# Computational notebook: antibody Fv against a plant TF-B3 domain protein

The target is a TF-B3 domain-containing protein from Malpighiales, possibly one domain of it: MEQHLFTKLLSQTDTSHRLTIPVANLGDFDIPSGQHAINIEATDTTEQQWTFTLSIRRNNNPNPRPVFNGQWIRFVREKGLRAGDRIVFSRQQTEGDGVQYRIRAEREIFNIWVNVQ

The starting binder is an antibody Fv, heavy chain then light, each numbered sequentially: VH: EVQLQESGPSLVKPSQTLSLTCSVTGDSITRQLWSWIRKFPGNKLEYMGYISREGKAFYHPSLKSRISITRDTSKNQHYLQLSSVTTEDTATYYCANKKGEYWGEGTLVTVSA VL: DIVLTQSPATLSVTPGDSVSLSCRASQSVDNLLHWYQQKSHESPRLLIKYATQRISGIPSRFSGSGSGTDFTLSINSVETEDFGMYFCQQTYGNPRTFGGGTKLEIK

Structure prediction before any mutation:
Amino acid sequence: MEQHLFTKLLSQTDTSHRLTIPVANLGDFDIPSGQHAINIEATDTTEQQWTFTLSIRRNNNPNPRPVFNGQWIRFVREKGLRAGDRIVFSRQQTEGDGVQYRIRAEREIFNIWVNVQ
Amino acid sequence: EVQLQESGPSLVKPSQTLSLTCSVTGDSITRQLWSWIRKFPGNKLEYMGYISREGKAFYHPSLKSRISITRDTSKNQHYLQLSSVTTEDTATYYCANKKGEYWGEGTLVTVSA
Amino acid sequence: DIVLTQSPATLSVTPGDSVSLSCRASQSVDNLLHWYQQKSHESPRLLIKYATQRISGIPSRFSGSGSGTDFTLSINSVETEDFGMYFCQQTYGNPRTFGGGTKLEIK
């Protein structure tokens, strides 16, 4: 069963540098204690796999800034995403106790969100 | 423990289709992503493509018009087909999981008239 | 295609020496850079994933560093079983590409 993790409306910075992720959802990624980054494998709606590096950005304040790097900007460019588009990120239990992350990009056209493949 | 073994002809004539089998033991092929890689004379490695858990293949752009990667889950095998081969396709061919943790022994395929 | 340039092409050393092997990418690959060893008549063996993460079972004398475009594989106190070819591979772009390799050989 697919579990929704977050939806993010993309900013200009999200499409040019890295994706900032809501802090409330950080626990859903099972980051081992003491680690600052992990590599996340996510599958898009065309079944292509992407590797994102989820890391905590230090910015001299008490609130962490989790981000995706790795192939994030390649994903943006290949899908043609821009500010105002959105990402829906989820996870799915797979065979053998595995977890598969899934990512979908969407664009609003006439008040309807449509999949960007 | 996961083990991979390539099999197929060691000699293929130009313009024919190169066909190789990767047999996997120790795990179901539906639990991982699987790749084909080749090593040319002179130690040049080329990543050819992979097949997803759902059975969709993704290819090196320069090979896309003549490569096919498929699988048979009941036999726990995945396959490489490369059509219209030339002598430049002479290489040692490896199958591996996409993460690169498990590799077959490799099989030399010579393309010669 | 992302080109990975490895240097030197050949590195001749005596067992016990410490060495560094370089891999430079033509554009940033973030941390999606991996190191393989291939000895004569063997299949490639993954040593380091994601630039710095040593694979389970790989001796601690192997370490990786770098990000972006410049990467280094270090071997502290080379042992006789370490001689062979070393390749870097990037998995950021399509196609995934390998470097041309560094041959580590006995002096």
């Amino acid at each position: 069963m697919e579990q929704h993790l977050f939806t993010k409306l993309l900013s200009q910075t999200d499409t040019s540098h890295r994706l900032t992720i809501p802090v409330a959802n950080l626990g859903d990624f099972d980051i081992p204690s003491g680690q600052h980054a992990i590599n996340i494998e996510a599958t898009d709606t065309t079944e292509q796999q992407w590797t994102f590096t989820l890391s905590i950005r230090r910015n001299n304040n008490p609130n962490p800034r989790p981000v995706f790097n790795g192939q994030w900007i390649r994903f943006v460019r290949e899908k043609g995403l821009r500010a105002g588009d959105r990402i829906v990120f989820s996870r799915q239990q797979t065979e053998g106790d595995g977890v598969q992350y899934r990512i979908r990009a969407e664009r609003e056209i006439f008040n309807i969100w449509v999949n960007v493949q | 423990e996961v083990q991979l073994q390539e099999s197929g002809p060691s000699l293929v004539k130009p313009s024919q289709t190169l066909s190789l089998t990767c047999s996997v033991t120790g795990d179901s092929i539906t639990r991982q992503l699987w790749s084909w890689i080749r090593k040319f004379p002179g130690n040049k490695l080329e990543y050819m493509g992979y097949i997803s858990r759902e059975g969709k293949a993704f290819y090196h752009p320069s090979l896309k018009s003549r490569i096919s990667i498929t699988r048979d889950t009941s036999k726990n095998q995945h396959y490489l087909q490369l059509s219209s081969v030339t002598t430049e396709d002479t290489a040692t061919y490896y199958c591996a999981n996409k993460k690169g943790e498990y590799w077959g022994e490799g099989t030399l395929v010579t393309v010669s008239a | 295609d992302i080109v990975l340039t490895q240097s030197p092409a050949t590195l001749s050393v005596t067992p016990g020496d410490s060495v560094s092997l370089s891999c430079r990418a033509s554009q940033s690959v973030d941390n999606l850079l991996h190191w393989y060893q291939q000895k004569s008549h063997e299949s490639p063996r993954l040593l380091i994933k994601y630039a710095t993460q040593r694979i389970s079972g790989i001796p601690s004398r192997f370490s990786g560093s770098g990000s972006g475009t410049d990467f280094t594989l270090s071997i502290n106190s080379v042992e006789t079983e370490d001689f062979g070819m070393y390749f870097c591979q990037q998995t950021y772009g399509n196609p995934r590409t390998f470097g041309g390799g560094t041959k580590l050989e006995i002096k």

Nothing here is measured: the structures are modelled, and each change in binding reflects how a structure prediction model rates that variant's interface.

## Light D30M

The first candidate carries one mutation in CDR-L1 of the light chain, D30M. In the starting design, which serves as the first reference, light Asp30 hydrogen-bonds to the backbone of the target's Gly70 and rests against that residue.

Entry — light D30M, binder against the target: no predicted change from the reference, which stays in place. Met30 gives up the hydrogen bond and instead lies against target Asn69 and Gly70. The added nonpolar contact may offset the lost polar one.

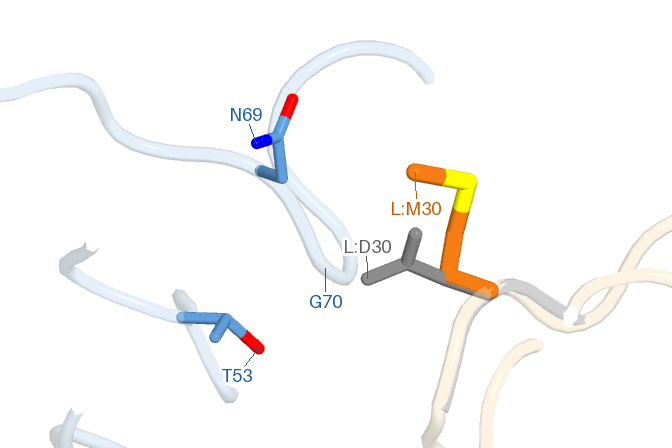
Close-up of light D30M, with the old side chain gray, the new one orange and the target's Thr53, Asn69 and Gly70 blue. Throughout, dashed lines are the polar contacts of just the one model drawn; the text goes by what most predictions agree on, which may be fewer bonds.

## Light Y50S

This mutation falls in CDR-L2. Light Tyr50 lays its ring against target Asn39 and Thr51 and hydrogen-bonds to target Glu41. Serine keeps a hydroxyl but has no ring.

Assuming the binder acquires light Y50S, the complex with the target is predicted to be far less stable. The reference is unchanged. The model does not settle on a position for Ser50, so its new contacts cannot be read. The likely reason is size: serine is too small to replace the surface that tyrosine offers.

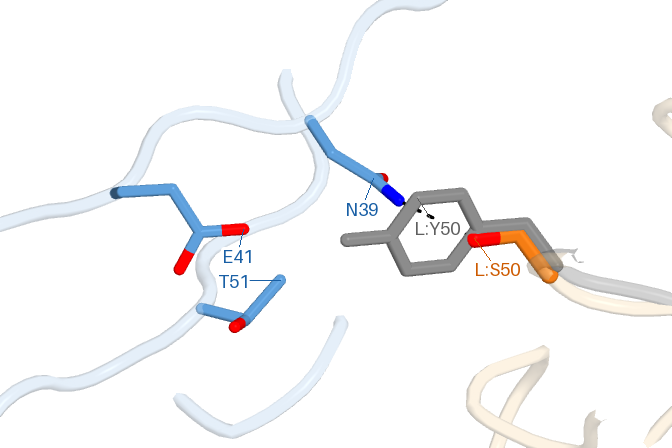
Close-up of light Y50S, with the target's Asn39, Glu41 and Thr51.

## Heavy E54P

Heavy Glu54, in CDR-H2, lies against target Glu47. Both side chains are acidic, so two negative charges sit near each other. Proline removes the binder's charge and adds none of its own.

Per the model, heavy E54P probably does not alter affinity for the target, and the candidate is not carried forward. Pro54 still rests against Glu47. Relieving the repulsion seems to bring little by itself, perhaps because an uncharged residue offers Glu47 no attraction in return.

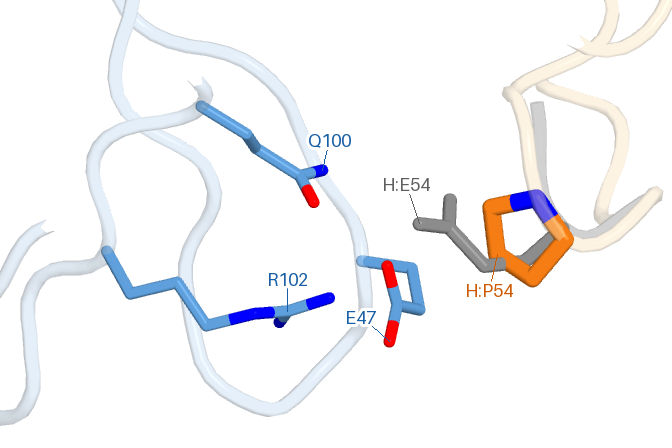
Close-up of heavy E54P, with the target's Glu47, Gln100 and Arg102.

## Light Y50G

A second mutation at light position 50 goes further and removes the side chain altogether. The reference still has Tyr50 here, in contact with target Asn39 and Thr51 and hydrogen-bonded to Glu41.

Affinity of the binder for the target following light Y50G, set against the reference, is predicted to decrease sharply. The reference stands. Gly50 only grazes Asn39, and elsewhere light Tyr92 no longer rests against target Arg74. As with serine, the loss of the large aromatic side chain is the probable cause.

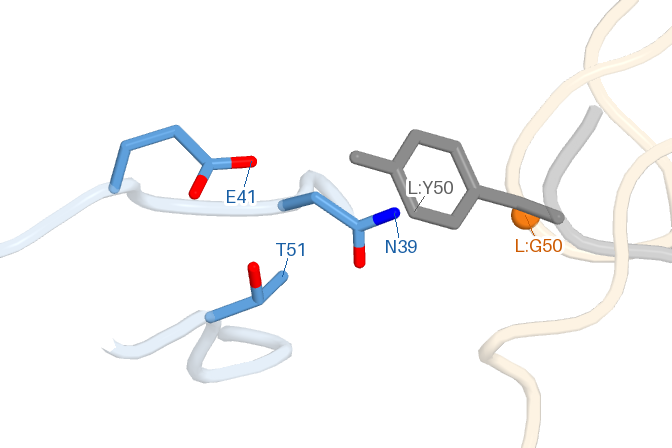
Close-up of light Y50G, with the target's Asn39, Glu41 and Thr51.

## Heavy Y50F

The heavy chain has its own Tyr50, in CDR-H2, whose side chain hydrogen-bonds to the backbone of target Gln49. Phenylalanine keeps the aromatic ring and drops only the hydroxyl.

The entry for heavy Y50F lists its predicted effect on binding as strongly unfavorable, so the reference remains. The model gives no reliable placement for Phe50. Since the two residues differ only by the hydroxyl, the lost hydrogen bond is the likeliest explanation.

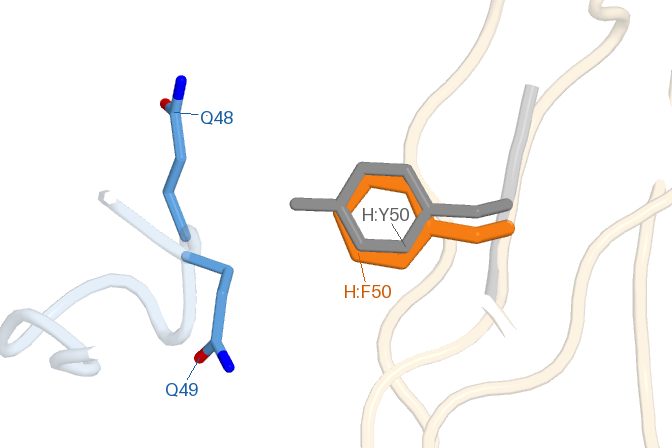
Close-up of heavy Y50F, with the target's Gln48 and Gln49.

## Heavy E54R

Back at heavy position 54, this mutation reverses the charge. Glu54 in the reference sits against target Glu47, acid beside acid; arginine is long and positively charged.

Against the reference, heavy E54R likely wins on binding, by the model's estimate, and it becomes the new reference. Arg54 keeps the contact with Glu47 and forms a salt bridge with it. Opposite charges now meet where like charges did, which probably accounts for the gain.

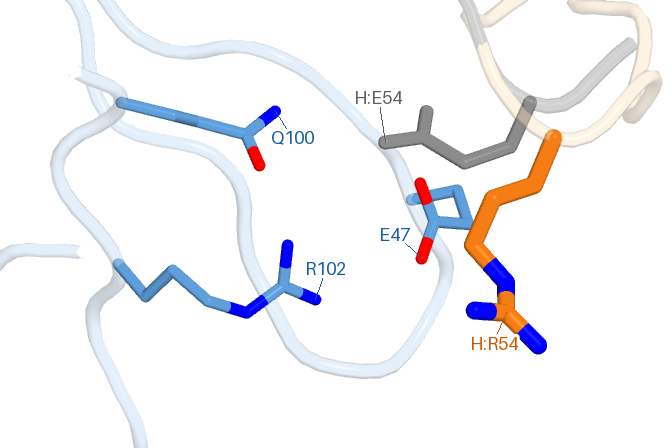
Close-up of heavy E54R, with the target's Glu47, Gln100 and Arg102.

## Heavy K99R

This mutation is in CDR-H3. Heavy Lys99 makes no lasting contact with the target in the reference. Arginine preserves the positive charge on a larger side chain.

Entry — heavy K99R, binder against the target: a predicted improvement on the reference, and the mutation is carried forward. Arg99 forms a salt bridge with target Glu41, while light Tyr50 loses its hydrogen bond to that same residue. The new charge pairing probably outweighs the lost bond.

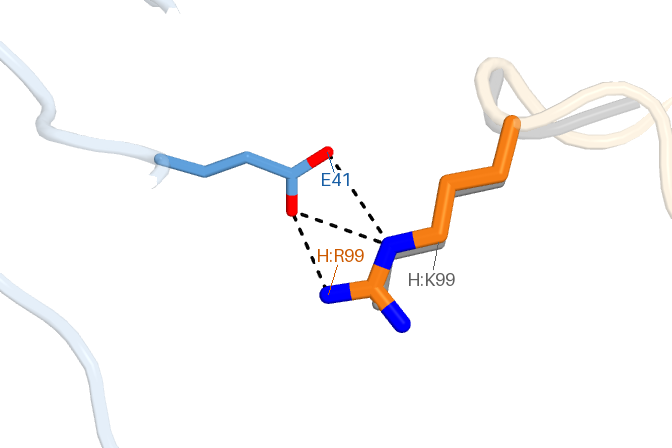
Close-up of heavy K99R, with the target's Glu41.

## Heavy F58M

Heavy Phe58, in CDR-H2, lies against target Glu47 and Gln48. Methionine is also nonpolar, but flexible and without a ring.

Assuming the binder acquires heavy F58M, the complex with the target is predicted to be less stable, and the reference is retained. Met58 touches the same two residues, so the contacts at this position do not explain the loss. Elsewhere, heavy Arg54 now comes near target Arg102, another positive charge. The missing aromatic ring may matter, but this is uncertain.

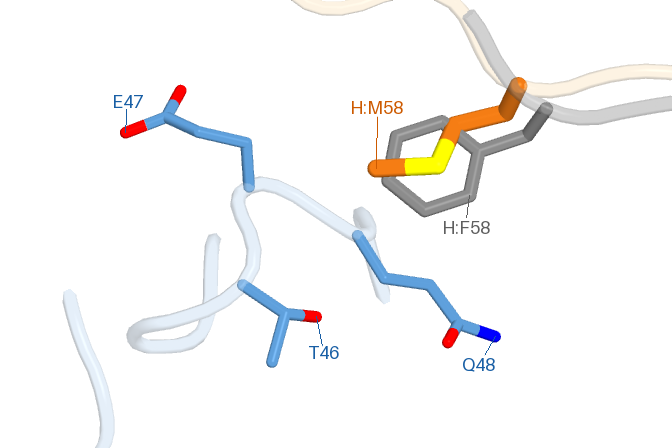
Close-up of heavy F58M, with the target's Thr46, Glu47 and Gln48.

## Heavy R54S

Heavy Arg54, now part of the reference, rests against target Glu47 and forms a salt bridge with it. Serine is small and uncharged.

Per the model, heavy R54S probably lowers affinity for the target, and the reference keeps its arginine. Ser54 still contacts Glu47, but the salt bridge is gone. Light Asn31 also loses a hydrogen bond to target Asn39. Loss of the positive charge opposite Glu47 is the likely main cost.

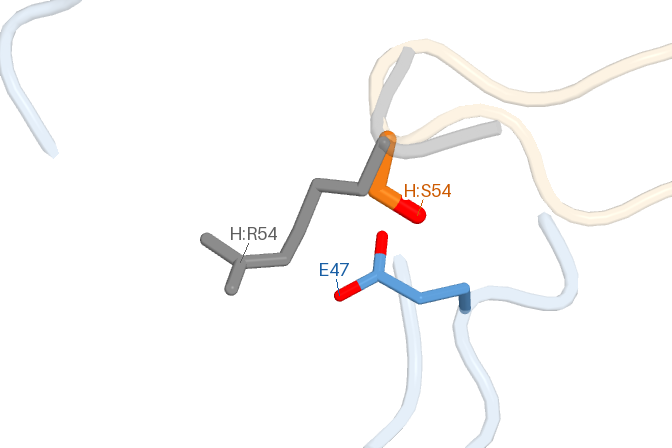
Close-up of heavy R54S, with the target's Glu47.

## Heavy S52R

Heavy Ser52, also in CDR-H2, is a small residue that only brushes target Glu47. Arginine would bring a positive charge toward the same acidic residue, along with much more bulk.

Affinity of the binder for the target following heavy S52R, measured against the reference, is computed to decrease markedly. The mutation is dropped. Arg52 has no dependable modelled position, so its contacts say little about the cause. One possibility is that the site has no room for so large a side chain.

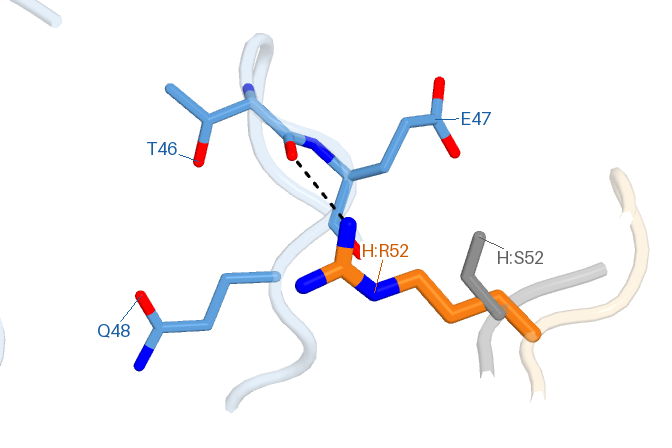
Close-up of heavy S52R, with the target's Thr46, Glu47 and Gln48.

## Heavy R54K

This mutation exchanges one positive residue for another. In the reference, heavy Arg54 lies against target Glu47 and holds it in a salt bridge.

The entry for heavy R54K lists its predicted effect on binding as null, and the reference stays as it is. Lys54 keeps both the contact and the salt bridge, though it also comes near the positive charge of target Arg102. The shared positive charge probably explains why the two residues rank alike.

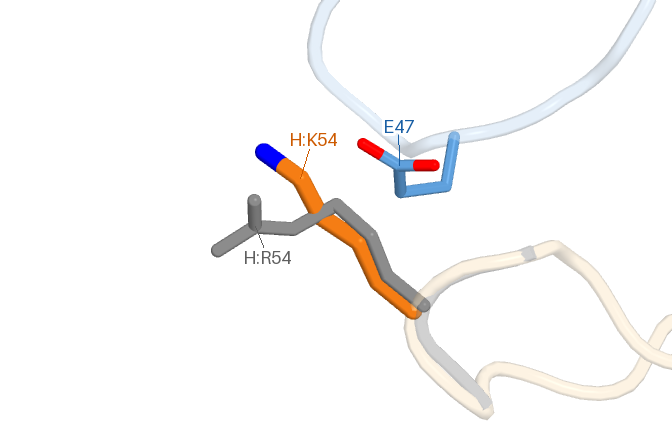
Close-up of heavy R54K, with the target's Glu47.

## Heavy R99S

Heavy Arg99, in CDR-H3, forms a salt bridge with target Glu41 in the reference. Serine has neither the charge nor the length of arginine.

Against the reference, heavy R99S likely loses on binding, according to the model, so Arg99 stays. Ser99 makes no stable contact with the target. Light Tyr50 regains its hydrogen bond to Glu41, but this does not appear to make up for the missing salt bridge.

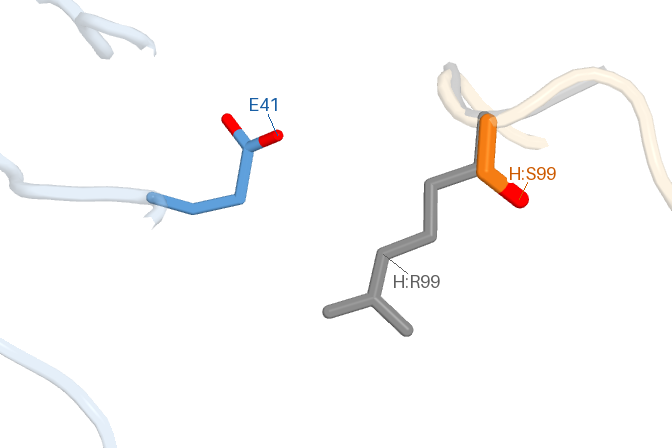
Close-up of heavy R99S, with the target's Glu41.

## Heavy K98Y

Next to Arg99, heavy Lys98 hydrogen-bonds to target Gln49. Tyrosine replaces its positive charge with a broad aromatic ring.

Entry — heavy K98Y, binder against the target: a predicted improvement on the reference, which now takes up this mutation. Tyr98 gives up the hydrogen bond and lies against Gln49. Around it, heavy Tyr50 also comes to rest against Gln49, heavy Arg99 adds contact with target Glu41, and light Tyr50 hydrogen-bonds to Glu41. The aromatic surface probably suits uncharged Gln49 better than the lysine does.

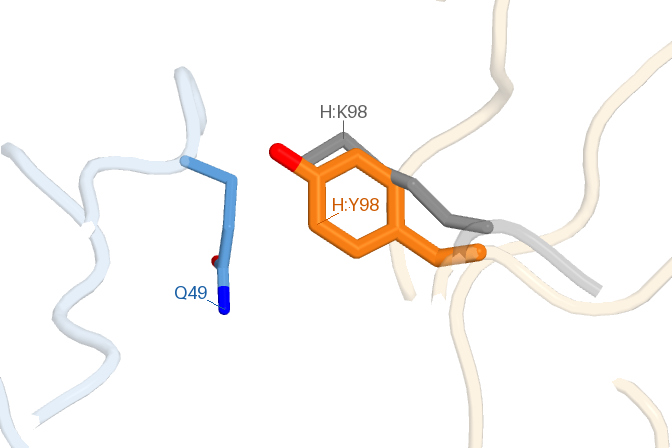
Close-up of heavy K98Y, with the target's Gln49.

## Heavy R53Y

Heavy Arg53, in CDR-H2, only skims target Thr43 and Gln100. Tyrosine trades its charge for a ring.

Assuming the binder acquires heavy R53Y, the complex with the target is expected to be as stable as before. The reference is kept. Tyr53 rests more firmly against Gln100, yet this brings no predicted gain, and the contacts do not show why.

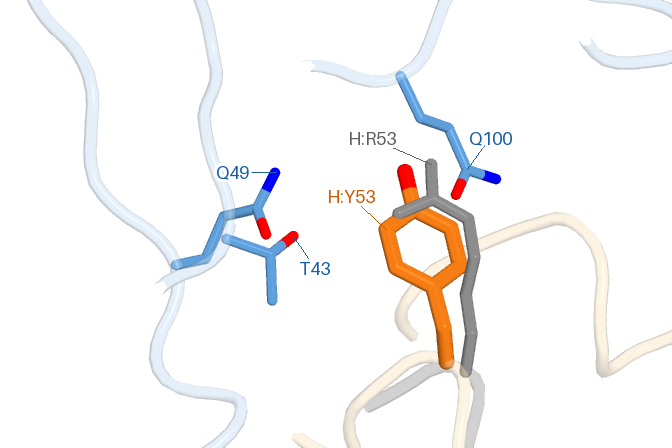
Close-up of heavy R53Y, with the target's Thr43, Gln49 and Gln100.

## Light N94S

Light Asn94, in CDR-L3, has only a marginal contact with target Arg74. Serine is smaller but still polar.

Per the model, light N94S probably does not alter affinity for the target, so the reference stands. Ser94 touches Arg74 just as lightly. Light Tyr50 loses its hydrogen bond to target Glu41, apparently without a clear penalty.

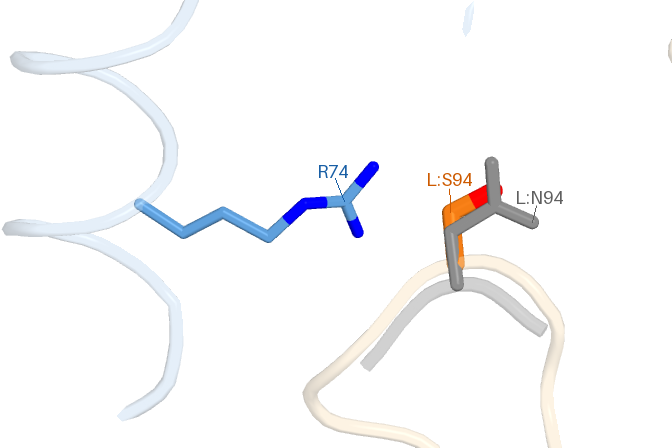
Close-up of light N94S, with the target's Arg74.

## The overall best

The best design is the start with heavy E54R/K98Y/K99R, and its predicted binding is far better than the start's: VH: EVQLQESGPSLVKPSQTLSLTCSVTGDSITRQLWSWIRKFPGNKLEYMGYISRRGKAFYHPSLKSRISITRDTSKNQHYLQLSSVTTEDTATYYCANYRGEYWGEGTLVTVSA VL: DIVLTQSPATLSVTPGDSVSLSCRASQSVDNLLHWYQQKSHESPRLLIKYATQRISGIPSRFSGSGSGTDFTLSINSVETEDFGMYFCQQTYGNPRTFGGGTKLEIK

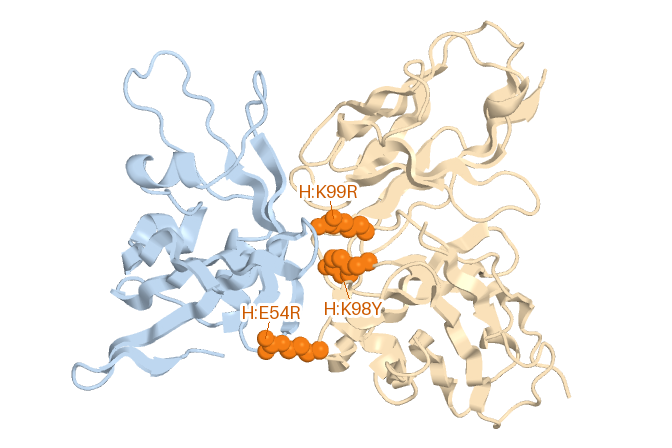
The whole final complex, with the target pale blue, the binder pale orange, and the side chains that differ from the start as orange spheres.

## What this target wants from a binder

The predictions favor positive charge opposite the target's acidic residues. At heavy 54, facing Glu47, arginine and lysine rank alike, while glutamate, proline and serine give up the salt bridge and fall short. At heavy 99, arginine pairs with Glu41; lysine and serine both rank lower. Charge alone is not enough, though: arginine at heavy 52, also near Glu47, is predicted to be very costly, so that position is best left small.

Around Gln49, the predictions favor tyrosines. Heavy Tyr50 appears to need its hydroxyl, and heavy Tyr98 is preferred to lysine, though it was tried only with Arg54 and Arg99 already present. Heavy Phe58, against Glu47 and Gln48, is better kept than changed to methionine.

On the light chain, Tyr50 should stay large and aromatic, since both small replacements are predicted to do great harm. Its ring contacts with Asn39 and Thr51 probably matter more than its hydrogen bond to Glu41, which disappears in some candidates without a clear cost. Light 30, light 94 and heavy 53 tolerate the single change tried at each, so they look like less promising places to seek large gains.